Designing a minibinder against a bacterial DinB superfamily protein

The target is a bacterial protein of the DinB superfamily. Its site is a mostly helical surface, bordered by loops, that mixes hydrophobic side chains with histidines and charged residues.

The target sequence is: MSLSHLDQLFQQILEGWDIPTPQGLLRIKQEDAAKQLTTHPYSALKNLAHAVFWQDLWLGQLAGQPRPPSQFVWQNDFRDPDPSEWPTLRRRFVEGLQEARRYCQADPPAFGCDSEEKAVDLLLRIAIHASYHMGQLNLLKRALRASHSGTSGDDEAE

The starting binder, a helical design of 63 residues, is: MTEKEKLKELIKYVFRAGELSADKENKKERKEQEKIAKKMFKKLAPLVAKIIKEILEEEGFFD

Predicted structure:
Amino acid sequence: MSLSHLDQLFQQILEGWDIPTPQGLLRIKQEDAAKQLTTHPYSALKNLAHAVFWQDLWLGQLAGQPRPPSQFVWQNDFRDPDPSEWPTLRRRFVEGLQEARRYCQADPPAFGCDSEEKAVDLLLRIAIHASYHMGQLNLLKRALRASHSGTSGDDEAE
Amino acid sequence: MTEKEKLKELIKYVFRAGELSADKENKKERKEQEKIAKKMFKKLAPLVAKIIKEILEEEGFFD
Repeated sequence: MSLSHLDQLFQQILEGWDIPTPQGLLRIKQEDAAKQLTTHPYSALKNLAHAVFWQDLWLGQLAGQPRPPSQFVWQNDFRDPDPSEWPTLRRRFVEGLQEARRYCQADPPAFGCDSEEKAVDLLLRIAIHASYHMGQLNLLKRALRASHSGTSGDDEAE
Repeated sequence: MTEKEKLKELIKYVFRAGELSADKENKKERKEQEKIAKKMFKKLAPLVAKIIKEILEEEGFFD
């Protein structure tokens, strides 16, 4: 797996090759994002907070920061974010993917971690984990729209 | 299929696996797609297969 292959993965995600773009996908109103449907274990807000947590952790390792202690990970993974965090989480998700892509494009490579092999591992984790959670968020977005149609009473059968 | 073409399929399959992991009512399709994804990624690269296995085992909404 080369850095140019990884650059393509981030390009595919950021530009939405056969999937929605992150910006389009995350166009969810804050109150809807915070809503936990009875049919699903996590809100869109909690899902995105989890995705951003791991993205930031792996970007930190790419920059040379030590992996946080296991207790910190345990306490902050799947935390209950305040609904007001939604706009910031959307921005950080996209910006983190752009930052990961910049690591793929740097010439010469500018990793803070121990090796290019470790950097490739971290970059793959960022790309794959982000894509997976974008899929979960896309399903949740559809479920939220369906809940509004059922809740609205169907506009007098129009 | 070139490595770049396999990478296009990787992101698409991972995104679809995420969708299906959040779909309570399509368990059979979810399990089938997870099986296909694991098999496909095993052929692409050992590191990719390792990461996919970790995510599929730990990140699903309903298991």

All structures and outcomes here are computed rather than measured, so real binding may differ. Each step mutates the template, meaning the best design so far.

The binder's Ile11, in its first helix, rests against the target's Leu9, Gln12, Ile13 and Ser131. What is the expected affinity change for I11F? None to speak of, so the template stays. The ring reaches target Ile19 but leaves Leu9, and binder Lys4 loses some contact. There seems to be room for a larger hydrophobic side chain, with no net reward.

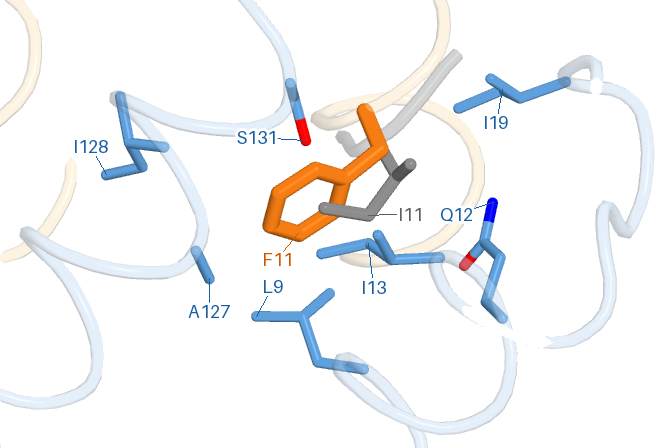
I11F, with the old side chain in gray, the new one in orange, and target residues including Leu9, Ile13 and Ile19 in blue. Here and below, any dashes link polar atoms that lie close in one sampled model; the description keeps to bonds found in a majority of the models.

Binder Lys8 lies against target Gln12 and Trp17, while Lys24, in a loop, grazes target Thr39. Is the predicted effect of K8R+K24P on affinity positive, negative or null? Positive, and both mutations enter the template. Arg8 keeps the old contacts and adds a salt bridge to target Asp18, Pro24 brushes target Thr39 and His40, and binder Phe15 now reaches target Leu25. Arginine's longer reach may help, as may a loop stiffened by proline, but this step cannot separate them.

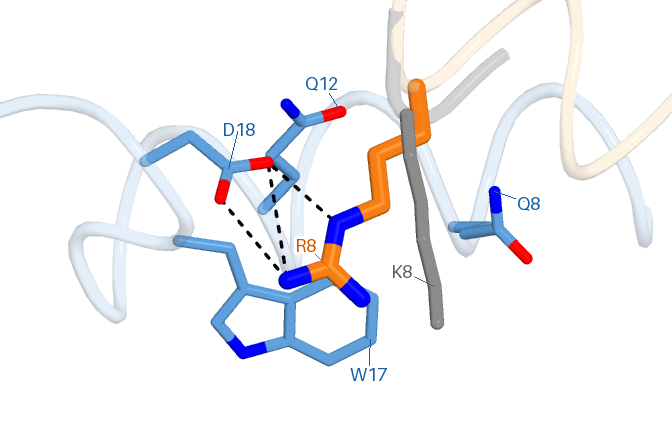
K8R beside the target's Gln8, Gln12, Trp17 and Asp18.

Binder Phe15 sits among target Ile19, Pro20, Leu25, Met134, Gly135 and Asn138. Glu59, in the binder's third helix, hydrogen-bonds to target His50, His129 and His133. With F15Q+E59Q, is modelled binding tightened or loosened? Loosened, by the look of it, and neither is kept. Gln15 touches only target Ile19 and Ser131, and Gln59 holds only the bond to His50. Both the lost hydrophobic cover and the thinner hydrogen bonding are plausible causes.

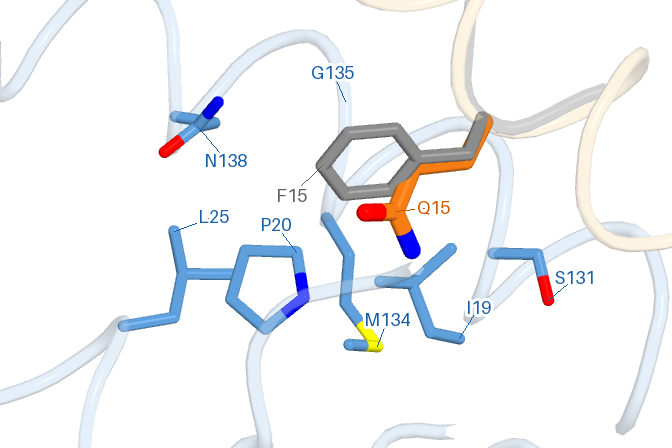
F15Q among target residues including Ile19, Pro20, Ser131 and Met134.

Ile52, in the binder's third helix, leans on target Ile128. Is the I52V variant predicted to retain less affinity than the template? No, it holds more, and becomes the template. Valine still meets Ile128, and binder Lys4 gains a hydrogen bond to target Ser4. The smaller side chain may fit more comfortably, though its own contacts do not explain the gain.

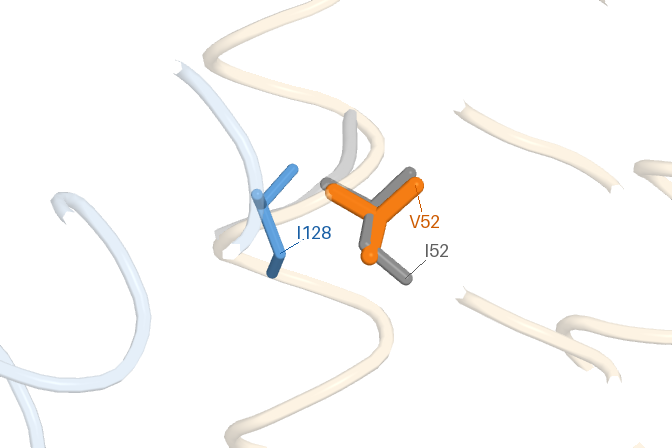
I52V next to the target's Ile128.

Binder Lys4 meets target Ser4, His5 and Gln8, and binder Ile55 lies against target Arg125, Ile128 and His129. What affinity change is expected for K4Y+I55Y? A large decrease, so the pair is dropped. Tyr4 keeps its neighbors but loses a backbone hydrogen bond to Gln8. Tyr55 leaves Arg125 and Ile128 and bonds to target His133, while binder Glu59 loses its bonds to target His50 and His129. The bulky Tyr55 may crowd the glutamate out, although Tyr4 could share the blame.

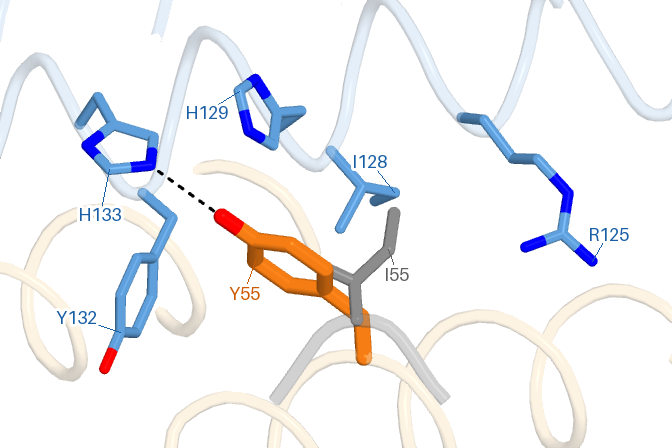
I55Y with the target's Arg125, Ile128, His129, Tyr132 and His133.

Binder Glu19 touches target Gly135, hydrogen-bonds to Asn138 and forms a salt bridge with Arg142. Is the computed effect of E19Q on affinity positive, negative or null? Null, and Glu19 stays. Glutamine keeps the hydrogen bond and gives up the salt bridge. Binder Arg16 also no longer sits near target Arg142, so relief of that repulsion may offset the loss.

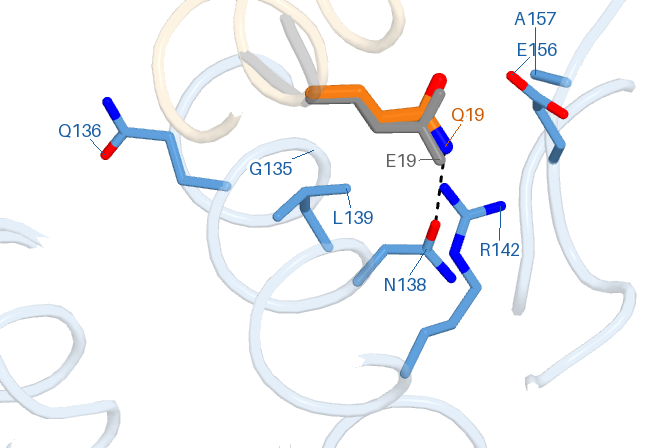
E19Q near target residues including Gly135, Asn138 and Arg142.

E19M replaces the same glutamate with a nonpolar side chain. Is predicted binding tightened or loosened? Seemingly neither, and the template is unchanged. Met19 keeps only the contact with target Gly135, and binder Arg16 is again clear of target Arg142. Together, these steps suggest that the polar bonds here bring little net benefit, as is common where water competes for them.

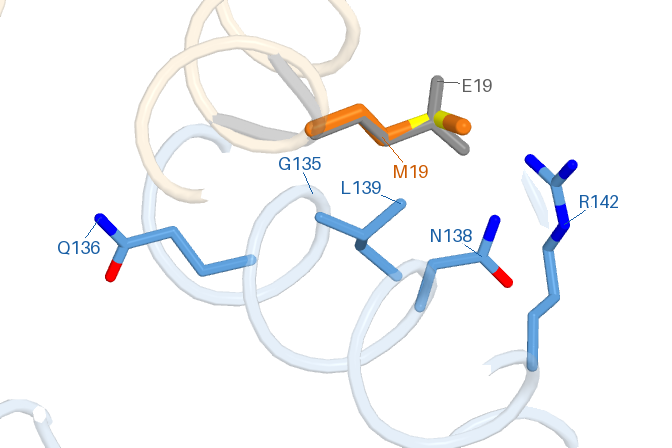
E19M near target residues including Gly135, Asn138 and Arg142.

Binder Glu54 forms a salt bridge with target Arg125, and Glu59 bonds to the target's histidine cluster. Is E54R+E59Q expected to retain less affinity than the template? Yes, it retains less, and is set aside. Arg54 puts a positive charge beside Arg125, and among the histidines Gln59 bonds only to His133. E59Q has now appeared in two losing pairs, which casts suspicion on it without isolating it.

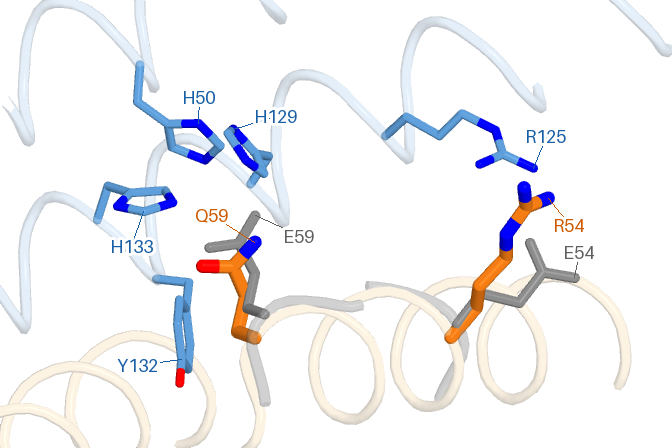
E54R and E59Q with the target's His50, Arg125, His129, Tyr132 and His133.

Binder Ile11 nestles by target Leu9, Gln12, Ile13 and Ser131, and binder Val14 by target Ile128, Ser131 and Tyr132. What is the expected affinity change for I11S+V14A? A large decrease, so both original residues stay. Ser11 reaches only Ile13, and Ala14 only Ser131. Since phenylalanine is tolerated at position 11, the likely trouble is too little hydrophobic bulk at one or both positions.

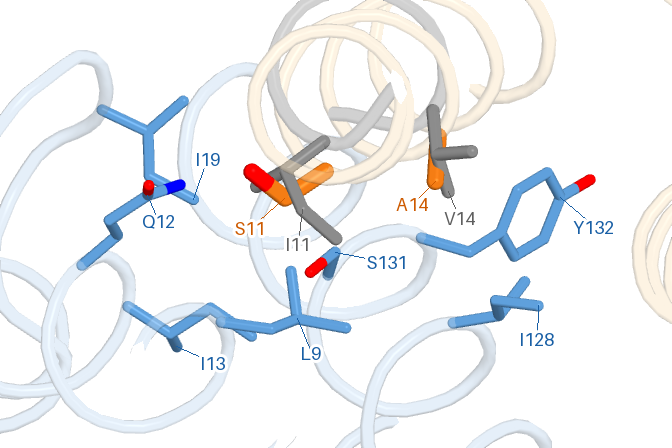
I11S and V14A facing target residues including Leu9, Ile13, Ile128 and Ser131.

Binder Arg8 pairs with target Asp18, while binder Ala17 and Phe61 both touch target Tyr132. Is the predicted effect of R8F+A17Q+F61Y on affinity positive, negative or null? Strongly negative, and none is adopted. Phe8 loses the salt bridge, Gln17 stays against Tyr132, and Tyr61 finds hydrogen bonds to target Asn47 and Gln136. Binder Lys4 also loses much of its hold. The missing charge or crowding at position 17 may outweigh the new bonds.

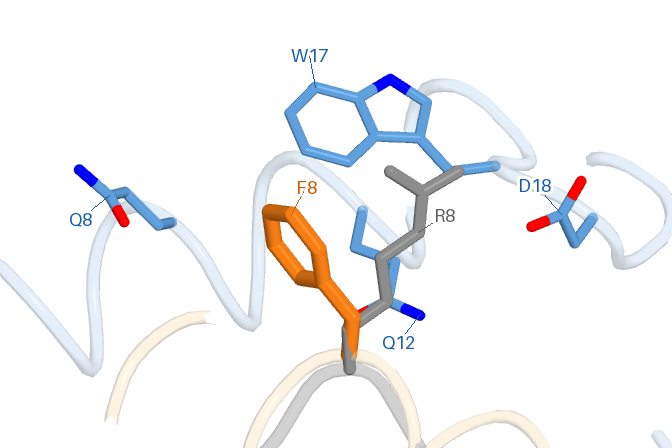
R8F beside the target's Gln8, Gln12, Trp17 and Asp18.

Binder Gly18 skims target Tyr132, Gly135 and Gln136, while Arg8 and Glu59 engage the target's Asp18 and histidines respectively. With R8S+G18L+E59L, is modelled binding tightened or loosened? Greatly loosened, by the look of it, and the template stands. The binder cannot be placed reliably, so there are no new contacts to read. Leucine may not fit where glycine sat, and the other mutations remove charged partners for the target.

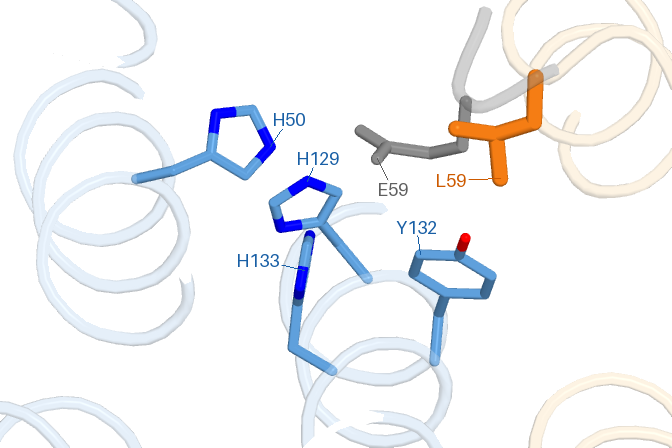
E59L with the target's His50, His129, Tyr132 and His133.

The binder's Leu7 touches target Met1, His5 and Leu9, its Arg8 touches Gln12, Trp17 and Asp18, and its Phe61 touches Tyr132. Is L7F+R8K+F61N predicted to retain less affinity than the template? Yes, far less, and it is discarded. Phe7 keeps the same neighbors, but Lys8 loses Trp17 and Asp18, and Asn61 has no lasting contact with the target. Those losses are plausible causes, though strain from the larger Phe7 cannot be excluded.

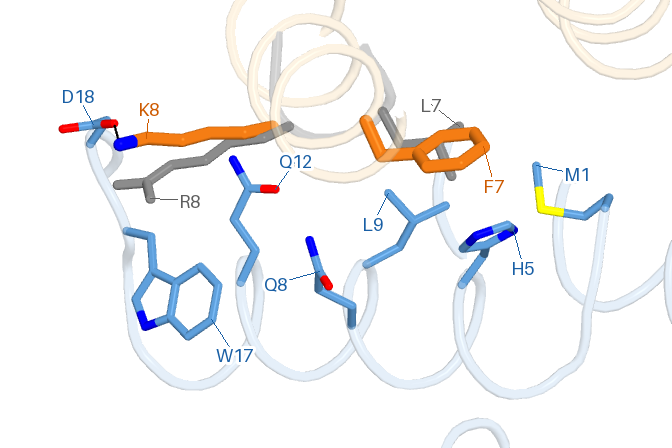
L7F and R8K among target residues including His5, Leu9, Trp17 and Asp18.

Binder Phe15 covers the patch around target Ile19, Pro20 and Met134. What affinity change is expected for F15Y? None to speak of, so phenylalanine remains. Tyrosine covers nearly the same surface, losing target Leu25 and adding a hydrogen bond to Asn138. The shared aromatic ring is probably what counts.

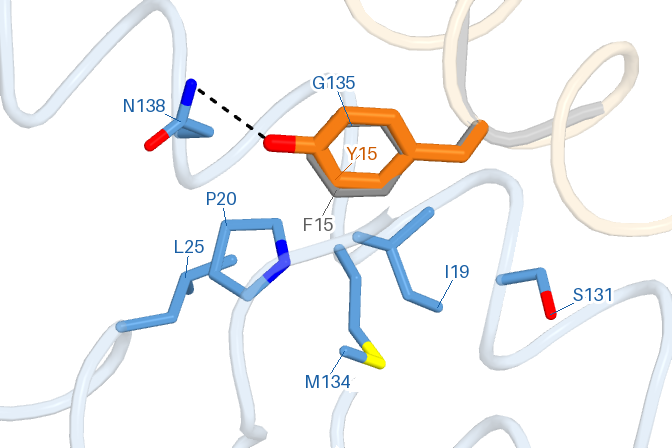
F15Y among target residues including Ile19, Pro20, Met134 and Asn138.

E54K reverses the charge of binder Glu54, the partner of target Arg125. Is its computed effect on affinity positive, negative or null? Null, and Glu54 is kept. Lys54 now sits near Arg125, but binder Lys50 no longer does, so one repulsion may replace another. The salt bridge appears dispensable, which points further toward E59Q as the trouble in E54R+E59Q.

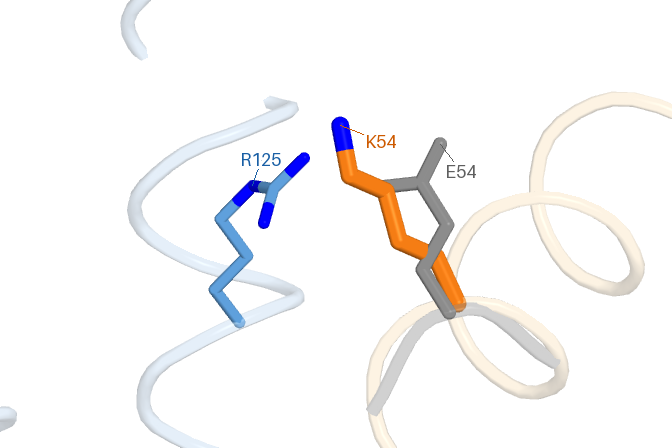
E54K beside the target's Arg125.

Binder Lys12 rests on target Asp18, a helical turn from where Phe15 covers the target's hydrophobic patch. With K12L+F15R, is predicted binding tightened or loosened? Much loosened, it seems, and neither is carried forward. No dependable arrangement of the complex emerges, so any reason is conjecture. Burying arginine among nonpolar residues would be costly, and Leu12 removes a positive charge near Asp18.

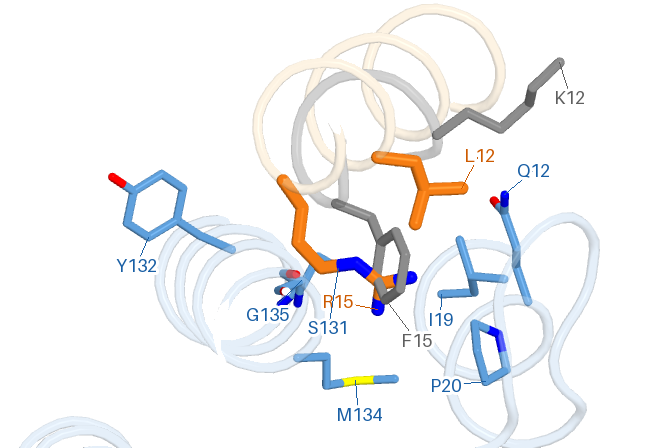
K12L and F15R laid onto the template's pose, near target residues including Gln12, Ile19, Pro20 and Met134.

Binder Lys4 hydrogen-bonds to target Ser4 and lies along His5 and Gln8. Is K4F expected to retain less affinity than the template? No, it retains about the same, and lysine stays. Phe4 settles against target Gln8 and Trp17, while binder Leu7 and Arg8 give up some packing. The exchange looks even, and hints that an aromatic residue at position 4 is not the main fault in K4Y+I55Y.

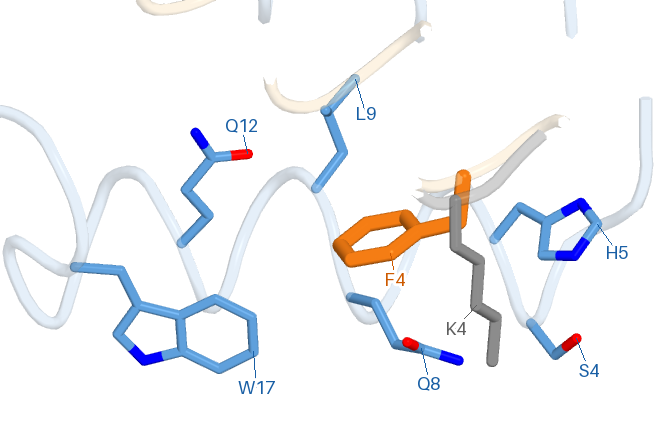
K4F near target residues including Ser4, His5, Gln8 and Trp17.

Ile36 and Phe41, in the binder's second helix, and Ala45, in the following loop, make no persistent contact with the target. What is the expected affinity change for I36K+F41M+A45N? An increase, and all three join the template. Asn45 now touches target Met1, while Lys36 and Met41 remain off the interface. That small addition hardly explains the gain, which may instead come through the binder's own fold.

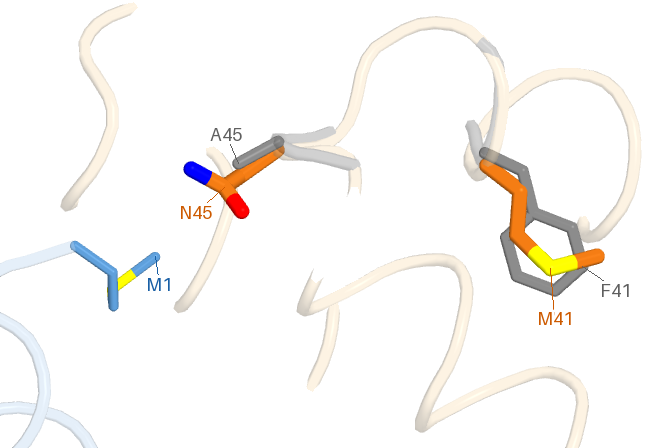
A45N and F41M, shown with the target's Met1.

Phe62, in the binder's tail, likewise has no settled contact with the target. Is the predicted effect of F62L on affinity positive, negative or null? Positive, and it is kept. Leu62 stays off the target too, while binder Leu7 and Phe15 lose touch with target Leu9 and Leu25 respectively. The contacts do not account for this result.

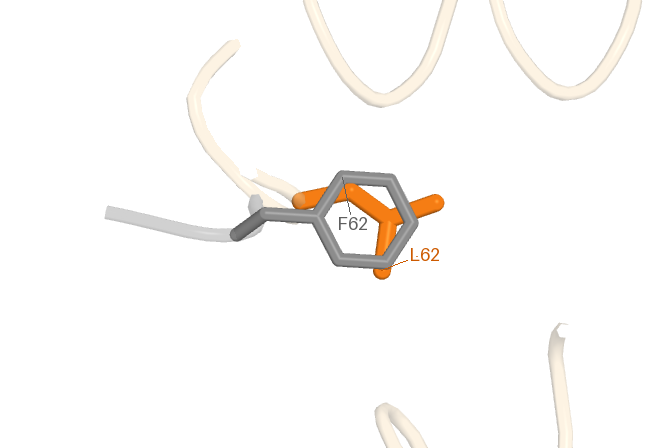
F62L, with no target residue near enough to be drawn.

The best design overall carries K8R+K24P+I36K+F41M+A45N+I52V+F62L. It is predicted to be far better than the start, and its interface is modelled with confidence.

Its sequence is: MTEKEKLRELIKYVFRAGELSADPENKKERKEQEKKAKKMMKKLNPLVAKIVKEILEEEGFLD

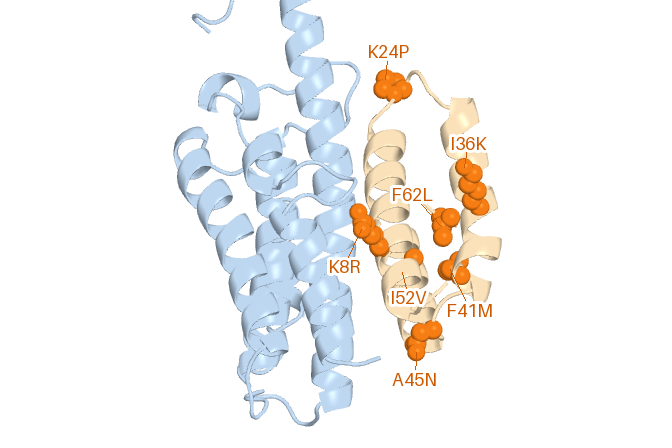
The whole final complex, with the target in pale blue, the binder in pale orange and the side chains that differ from the start as orange spheres.

Against this target, the predictions favor a hydrophobic face on the binder's first helix: isoleucine or phenylalanine at 11, valine at 14, and an aromatic ring at 15 over target Ile19, Pro20 and Met134. In the third helix they favor compact aliphatic residues, Val52 and Ile55, against target Ile128. The preferred polar partners are Arg8 for target Asp18 and Glu59 for the target's histidines, though both are judged only from combined mutations.

Binder positions 4, 19 and 54 are more forgiving, and positions off the interface can bring predicted gains. The predictions argue against shrinking 11 and 14 together, and against combinations that put glutamine or arginine at 15, add bulk at 17, 18 or 55, replace Arg8 and Phe61, or remove the carboxylate at 59.